# Reading a nanobody interface on a Planctomycetota transmembrane protein

The starting design is a 120-residue nanobody that meets its target through CDR1 and CDR3. The target is a transmembrane protein from Planctomycetota, and the sequence shown may be just one domain of it.

Target sequence: MTSKKLTLADLENNEPLPEILEAEWAKDQVLQLFADLSEGADVQHVQMKSTATDATVSLAEAASAFAADEAQAIQVRYVFENEMWCDTIMPGNPTTKIIRNRLPTG

Starting nanobody: QVQLQESGGGLVQPGGSLRLSCAASGSISIFKEIGWYRQAPGKQREQVATITSGGRTEYADSVKGRFTISRDNAKNTVYLQMNSLKPEDTAVYYCNAIRIGLGGRKIESWGQGTQVTVSS

The two are predicted to dock like this:
């Protein structure tokens, strides 16, 4: 079972790809990201892949599952500073891969 | 936000040693980089030593071989061991920590500083 990346292709209709940022984060940095999102972003959608499901969840559910090492992938689409963002969180060992895209909004 | 508090400064003779501590009010594991900076009267603040979350260190040329930065994640504390102190090391020493927030913003935290004076 492969993780489906929410990509620019879902939005692309002859548009250039938006900027992408990749990072490897420690677990505490990812937990801080969930806190930052809860406090400072307008979260639009959270998708979580686990062993059993690939479903829409709340931000709190995704954070809890990540903390418990139960998530295989999480995507959060949110508005911050009038820009649309998508963070893809892929837990691993010893670090978690973060892919952050700025999405076209106008 | 995480607060940083320095301690361990004081008056020391040339050739002496001090250990500075930077205690954080929360987890230091959230920072990509933590470091020590210093500012002498009439001079610009300069980097002294930094340590990344992965443990990589960097030092100013003027302190290499004499100063050692380290961290203890369990105590949420970063240290600067300063050996072979010289009068030129006299300054206020500040702790700084950097994390990356939403939008890629660099979020910095600074301590209030601790005075180190090296004098005969």
């Amino acid at each position: 079972m492969t993780s489906k990346k929410l990509t620019l292709a879902d939005l692309e209709n002859n548009e250039p790809l938006p900027e992408i940022l990749e990072a490897e984060w420690a677990k505490d940095q990812v937990l801080q990201l969930f806190a930052d999102l809860s406090e400072g972003a307008d979260v639009q959608h959270v998708q979580m892949k686990s062993t059993a499901t690939d479903a829409t969840v709340s931000l709190a559910e995704a954070a809890s599952a990540f903390a418990a090492d139960e998530a295989q992938a999480i995507q959060v689409r949110y508005v911050f500073e009038n820009e649309m963002w998508c963070d893809t969180i892929m837990p691993g060992n010893p670090t978690t891969k973060i892919i952050r895209n700025r999405l076209p909004t106008g | 936000q995480v607060q940083l508090q320095e301690s361990g400064g004081g008056l020391v003779q040339p050739g002496g040693s001090l250990r500075l501590s930077c205690a954080a009010s929360g987890s230091i594991s959230i920072f990509k980089e933590i470091g020590w900076y210093r500012q002498a009267p009439g001079k610009q603040r300069e980097q002294v030593a930094t340590i990344t979350s992965g443990g990589r260190t960097e030092y100013a040329d003027s302190v290499k071989g004499r100063f050692t930065i380290s961290r203890d994640n369990a105590k949420n504390t970063v240290y600067l061991q300063m050996n072979s102190l010289k009068p030129e090391d006299t300054a206020v020493y500040y702790c700084n920590a950097i994390r990356i927030g939403l939008g890629g913003r660099k979020i910095e935290s600074w301590g209030q500083g601790t005075q180190v004076t090296v004098s005969s």

Residues are numbered sequentially along each chain, without an antibody numbering scheme. All structures and binding changes here are computed, and none is measured.

In CDR1, S27, S29 and I30 gather around target D28, with I30 also reaching target Q32. In CDR3, R99 lies against target Q32 and forms a salt bridge with target D36, while the backbone of G101 hydrogen-bonds to target R100. Binder L102 nestles among target D36, L37, Y78 and F80, and binder R105 pairs with target E81.

Mutations are always in the binder. Each mutant is built on and compared with the current lead, initially the starting design.

## 1. What does R99→N/L102→S do in CDR3?

The predicted effect is strongly negative, and no reliable pose emerges. The pair removes both the charge that meets target D36 and the hydrophobic side chain beside target L37, Y78 and F80. Small polar residues probably replace neither, though their separate costs are unknown.

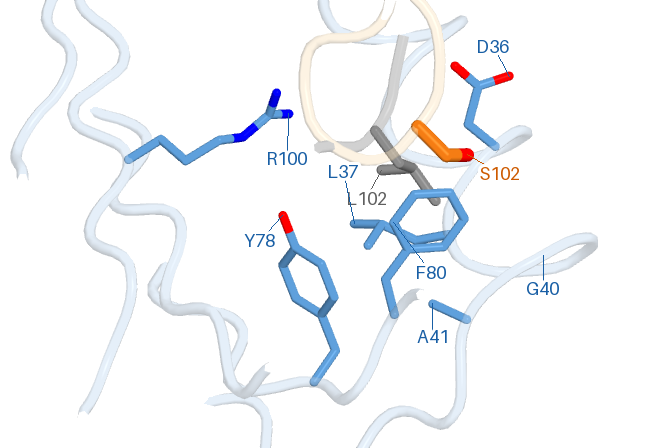
L102→S overlaid on the earlier pose near target L37, Y78 and F80, with the old side chain gray, the new one orange and target residues blue. Throughout, dashed lines are the polar contacts of just the one model drawn; a bond that most other predictions lack is treated as absent in the text.

## 2. How does G101→N fare?

It is computed to be highly unfavorable, and the complex cannot be placed with confidence. G101 bonds to target R100 through its backbone. Glycine may allow a loop shape or close approach that a side chain obstructs.

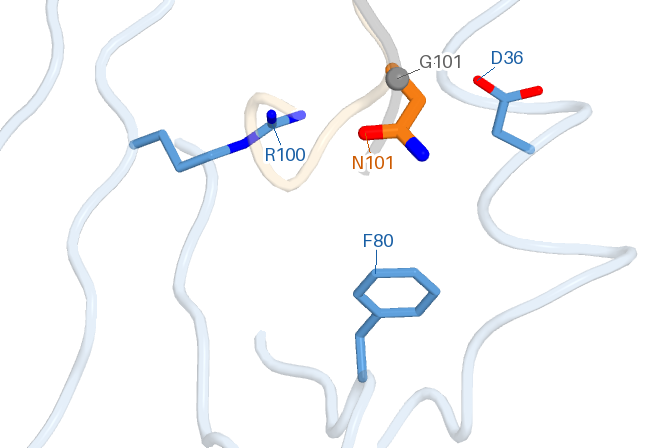
G101→N overlaid on the earlier pose near target D36, F80 and R100.

## 3. What comes of K32→N in CDR1?

The modelled interface improves, and this mutant becomes the current lead. The lysine has no stable contact, and the asparagine only grazes target Q29. Contacts explain little here, though a shorter, neutral residue may be easier to accommodate.

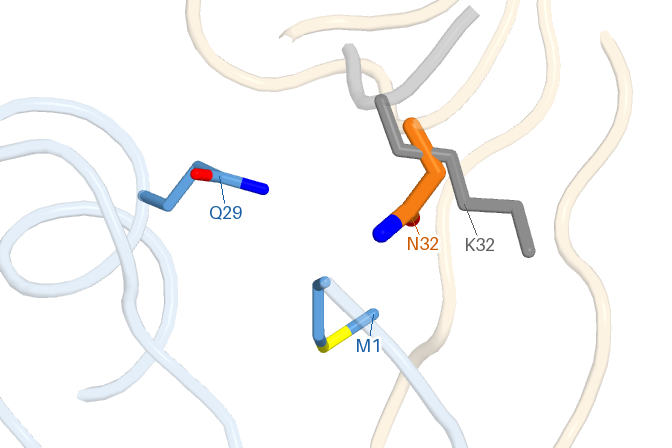
K32→N with target M1 and Q29.

## 4. What happens with E58→N/I98→A?

The pair is computed to be favorable, and both mutations join the current lead. Position 58 in CDR2 has no consistent target contact before or after. In CDR3, A98 rests against target L8, which the isoleucine does not.

Binder I100 also gains target L6 and T7, and binder S29 hydrogen-bonds to target D28. The smaller alanine may let CDR3 settle closer, but neither mutation is tested alone.

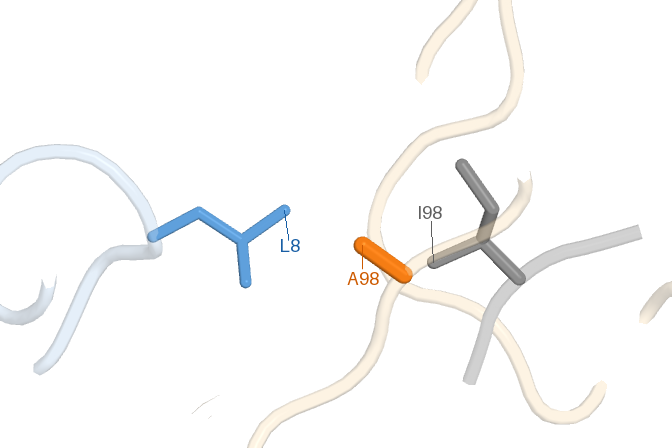
I98→A with target L8.

## 5. Where does R99→Y leave the design?

The predicted effect is negative, so arginine stays. Tyrosine still lies against target Q32, but offers target D36 a neutral hydrogen bond in place of a salt bridge. Binder I100 also loses target W25. The acidic site on this helix seems to prefer a positive partner.

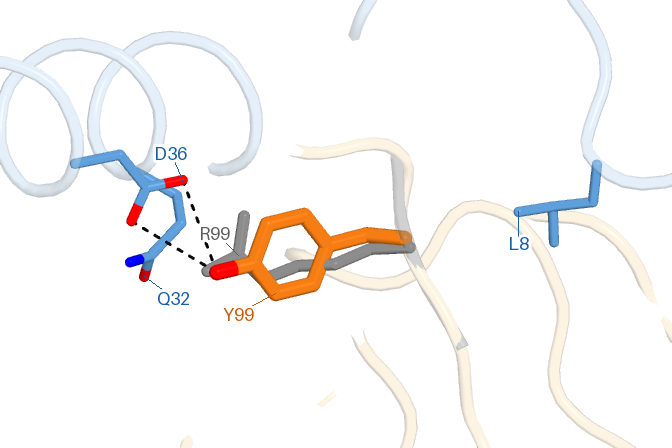
R99→Y with target L8, Q32 and D36.

## 6. What follows from R105→W?

The modelled interface deteriorates. Arginine touches target F80 and forms a salt bridge with target E81, whereas tryptophan touches both without pairing charges. Binder L102 gains target G40 and A41, and the backbone of binder G103 bonds to target Y78, but these additions apparently fail to repay the lost salt bridge.

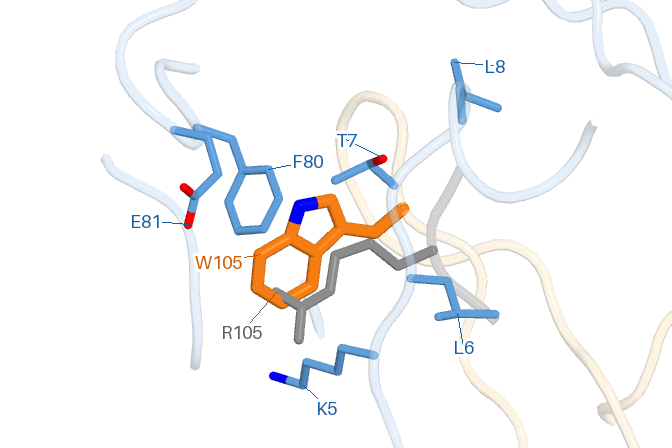
R105→W with target L8, F80 and E81 among its neighbors.

## 7. And R99→L?

This mutation is computed to be very unfavorable. Leucine gives up target Q32 and D36 and merely brushes target L8. Binder I100 loses target W25, and binder R105 loses target F80. The series suggests that a charged partner suits D36 best, a hydrogen-bond donor less well, and a nonpolar side chain least.

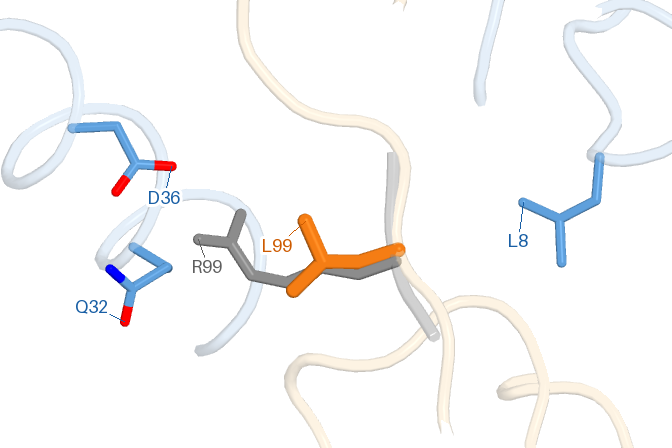
R99→L with target L8, Q32 and D36.

## 8. What does F31→I do in CDR1?

Its predicted effect is negative. Phenylalanine only skims target Q29, and isoleucine has no lasting contact. Binder S29 stops resting against target D28, although CDR3 gains contacts, including backbone bonds from G103 to target Y78 and R100. Direct contacts hardly explain the outcome, so the ring may instead support the shape of CDR1.

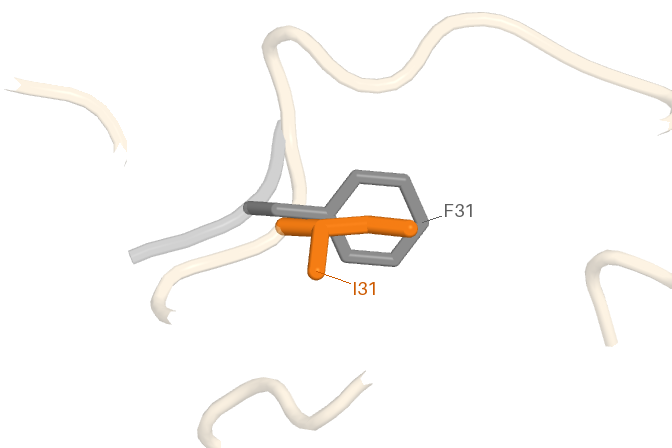
F31→I, with no target residue close enough to draw.

## 9. What results from the charge reversal K106→E?

The modelled interface is about as good as before, and the current lead keeps lysine. That lysine lies along target L8 and L11 and pairs with target E12, while glutamate only grazes target K5.

The pose shifts: binder N32 and A98 leave target L8, and I100 leaves target L6. Meanwhile binder L102 gains target G40 and A41, and G103 bonds to target Y78, which may offset the losses.

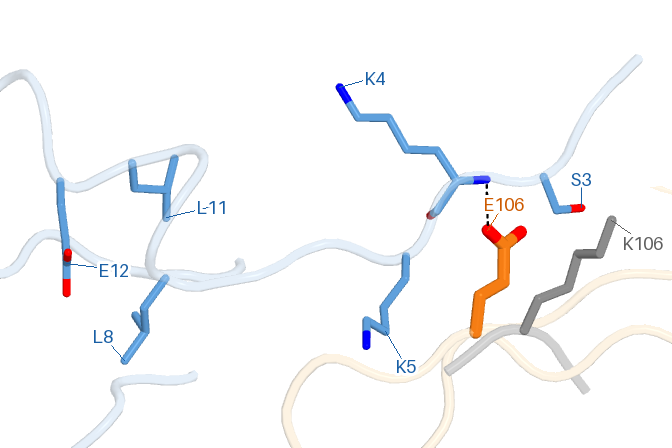
K106→E with target K5, L8, L11 and E12.

## 10. How does L102→I compare?

It is computed to be roughly neutral, and leucine is retained. Isoleucine keeps target D36, L37, Y78 and F80 and adds G40 and A41. Binder G103 gains backbone bonds, while binder S29 loses its close fit against target D28. This largely hydrophobic patch appears to accept either shape.

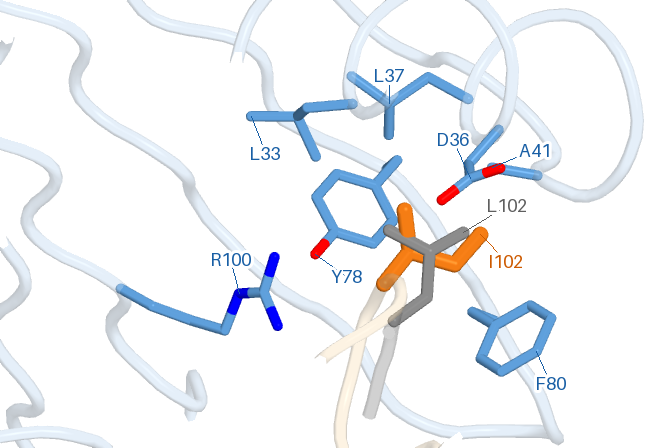
L102→I with target D36, L37, A41, Y78 and F80.

## 11. What does G104→N bring to CDR3?

The predicted effect is positive, and N104 enters the current lead. Glycine makes only glancing contact with target L11, L17 and R100. Asparagine leans on target L6 and hydrogen-bonds to target R100, while binder R105 moves its packing from target F80 to E81. A short amide plausibly fills spare room while giving the target's arginine a polar partner.

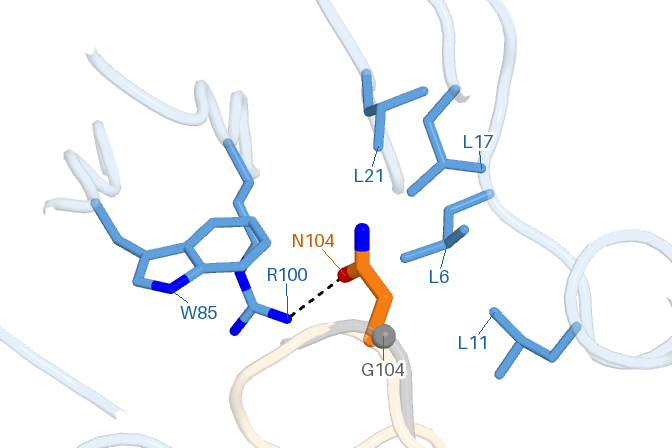
G104→N with target L6, L11, L17 and R100.

## 12. How does G103→L/N104→Q turn out?

The modelled interface deteriorates sharply. Where G103 lightly touches target F80, W85 and R100, leucine presses against F80, E81, E83 and W85. Glutamine reaches target L6, L17 and L21 but drops the hydrogen bond to R100, and binder R105 no longer lies against target E81. Crowding, the lost bond or both could be responsible.

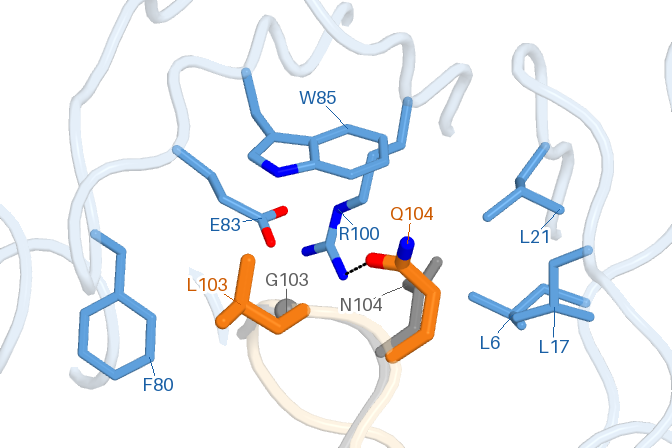
G103→L/N104→Q with target L6, L17, L21, F80, W85 and R100.

## 13. What about N32→Q/I34→V in CDR1?

The predicted effect is negligible, and neither mutation is kept. Binder N32 sits against target L8 in the current lead, whereas the longer glutamine meets target W25 and Q29. The backbone of binder F31 gains a bond to Q29, and position 34 has no regular contact either way. This looks like an even exchange.

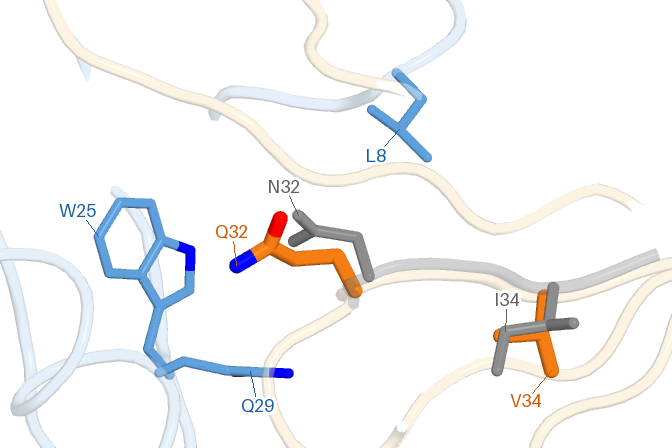
N32→Q/I34→V with target L8, W25 and Q29.

## 14. What happens with I100→N?

It is computed to be unfavorable. Binder I100 spans target L6, T7, L8, L11 and W25, of which asparagine retains only W25. Binder A98 also loses target L8, and binder K106 loses its salt bridge to target E12. A polar amide is probably a poor match for this leucine-rich surface.

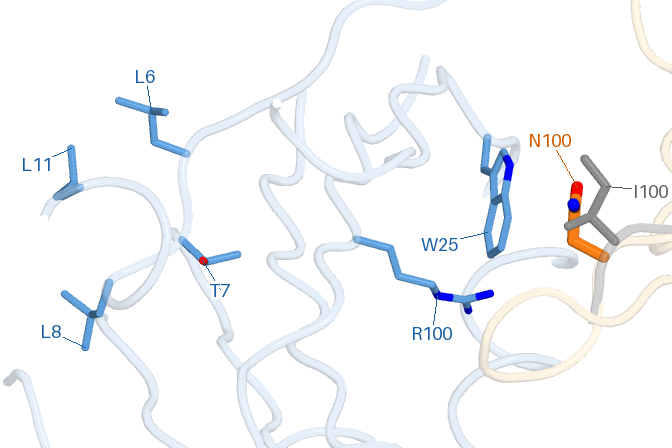
I100→N with target L6, T7, L8, L11 and W25.

## 15. What comes of G101→E/R105→K?

The modelled interface deteriorates badly. The backbone bond from position 101 to target R100 survives, as does the salt bridge from 105 to target E81, though lysine fits less closely there. Binder I30, R99 and I100 lose target D28, Q32 and L6, respectively.

An acid near target D36 could be disruptive, and the result agrees with a preference for glycine at 101. The lysine's share cannot be separated, however.

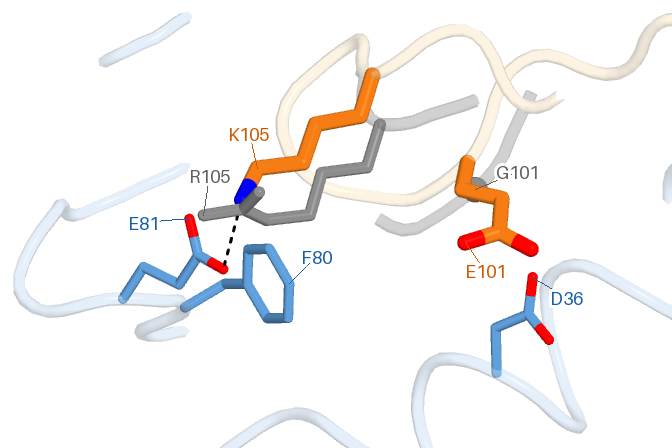
G101→E/R105→K with target D36, F80 and E81.

## 16. How does F31→S fare?

The predicted effect is markedly negative. Serine, like phenylalanine, only skims target Q29, and binder S29 again stops resting against target D28. These small changes do not explain so large a drop. Since serine fares worse than isoleucine, hydrophobic bulk here may help hold CDR1 in shape.

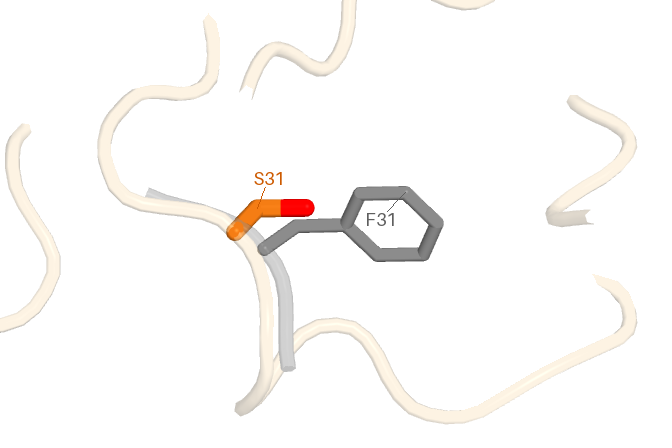
F31→S, with no target residue near enough to show.

## 17. What does I30→R/E33→M do?

This CDR1 pair is computed to be unfavorable. Arginine keeps the isoleucine's contacts with target D28 and Q32 and adds a hydrogen bond to Q32. Methionine trades the glutamate's contact with target L8 for L11 and E12. Binder A98 loses L8 too, and binder K106 loses its salt bridge to E12. Disturbance of that target helix may outweigh the new bond, but neither mutation can be singled out.

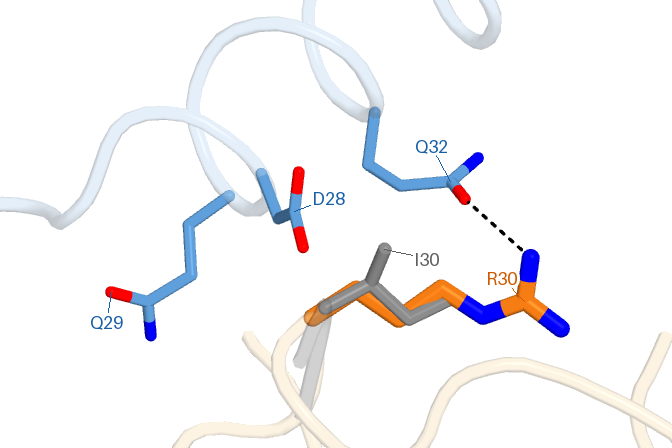
I30→R with target D28, Q29 and Q32.

## 18. What follows from S29→A?

The modelled interface is essentially unchanged in quality, and serine stays. Alanine still sits against target D28 but cannot make the hydroxyl's hydrogen bond. That bond seems to add little, perhaps because water can serve the aspartate equally well.

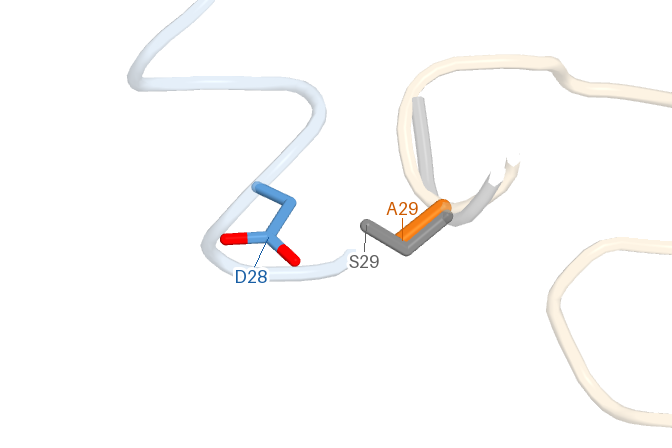
S29→A with target D28.

## 19. Where does N104→W leave the design?

The predicted effect is negative, so asparagine remains. Tryptophan spreads across target L6, L17, L21, W85 and R100 but forfeits the hydrogen bond to R100. Glycine, glutamine and tryptophan all lack that bond, which suggests that a well-placed polar group matters more here than broad coverage.

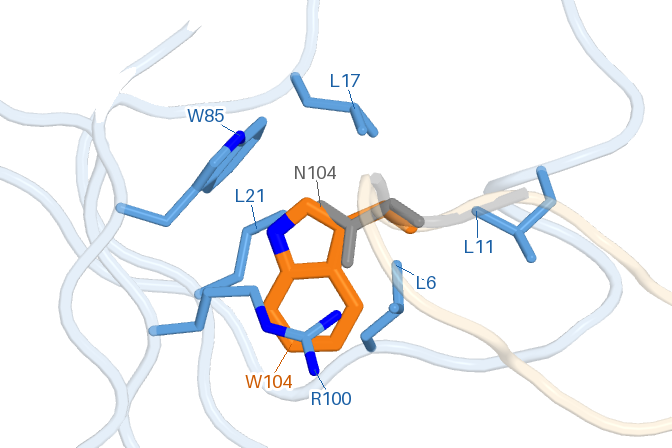
N104→W with target L6, L17, L21, W85 and R100.

## Which design comes out best?

It is the lead established by mutant 11, carrying K32→N/E58→N/I98→A/G104→N. Its interface is modelled with confidence, and its predicted binding is far better than the starting design's.

Final nanobody: QVQLQESGGGLVQPGGSLRLSCAASGSISIFNEIGWYRQAPGKQREQVATITSGGRTNYADSVKGRFTISRDNAKNTVYLQMNSLKPEDTAVYYCNAARIGLGNRKIESWGQGTQVTVSS

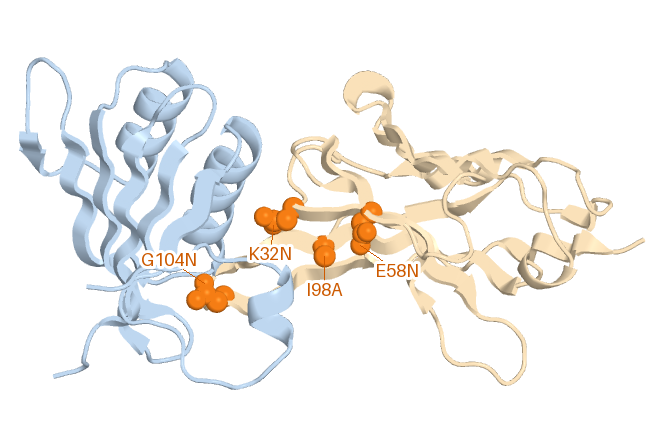
The final complex, with the target pale blue, the binder pale orange and side chains that differ from the start as orange spheres.

## What does this target want from a binder?

The predictions favor an interface carried mainly by CDR3. They prefer arginine at binder positions 99 and 105, facing target D36 and E81. Aliphatic side chains suit position 100, against target L6, L8, L11 and W25, and position 102, where leucine or isoleucine meets target L37, Y78 and F80. Target R100 is best served by the backbone of glycine at 101 and the short amide of asparagine at 104.

In CDR1, the predictions favor phenylalanine at 31, despite its scant contact, and asparagine over lysine at 32. A98 and N58 are supported only as a pair. The hydroxyl of binder S29 appears dispensable, as does the salt bridge from binder K106 when the pose can shift.

The changes to avoid, on these predictions, are neutral replacements for the two arginines, a polar residue at 100, a side chain at 101, a smaller residue at 31, and added bulk at 103 and 104. Touching more of this target does not by itself improve the modelled interface, especially when a key charge pair or hydrogen bond is given up.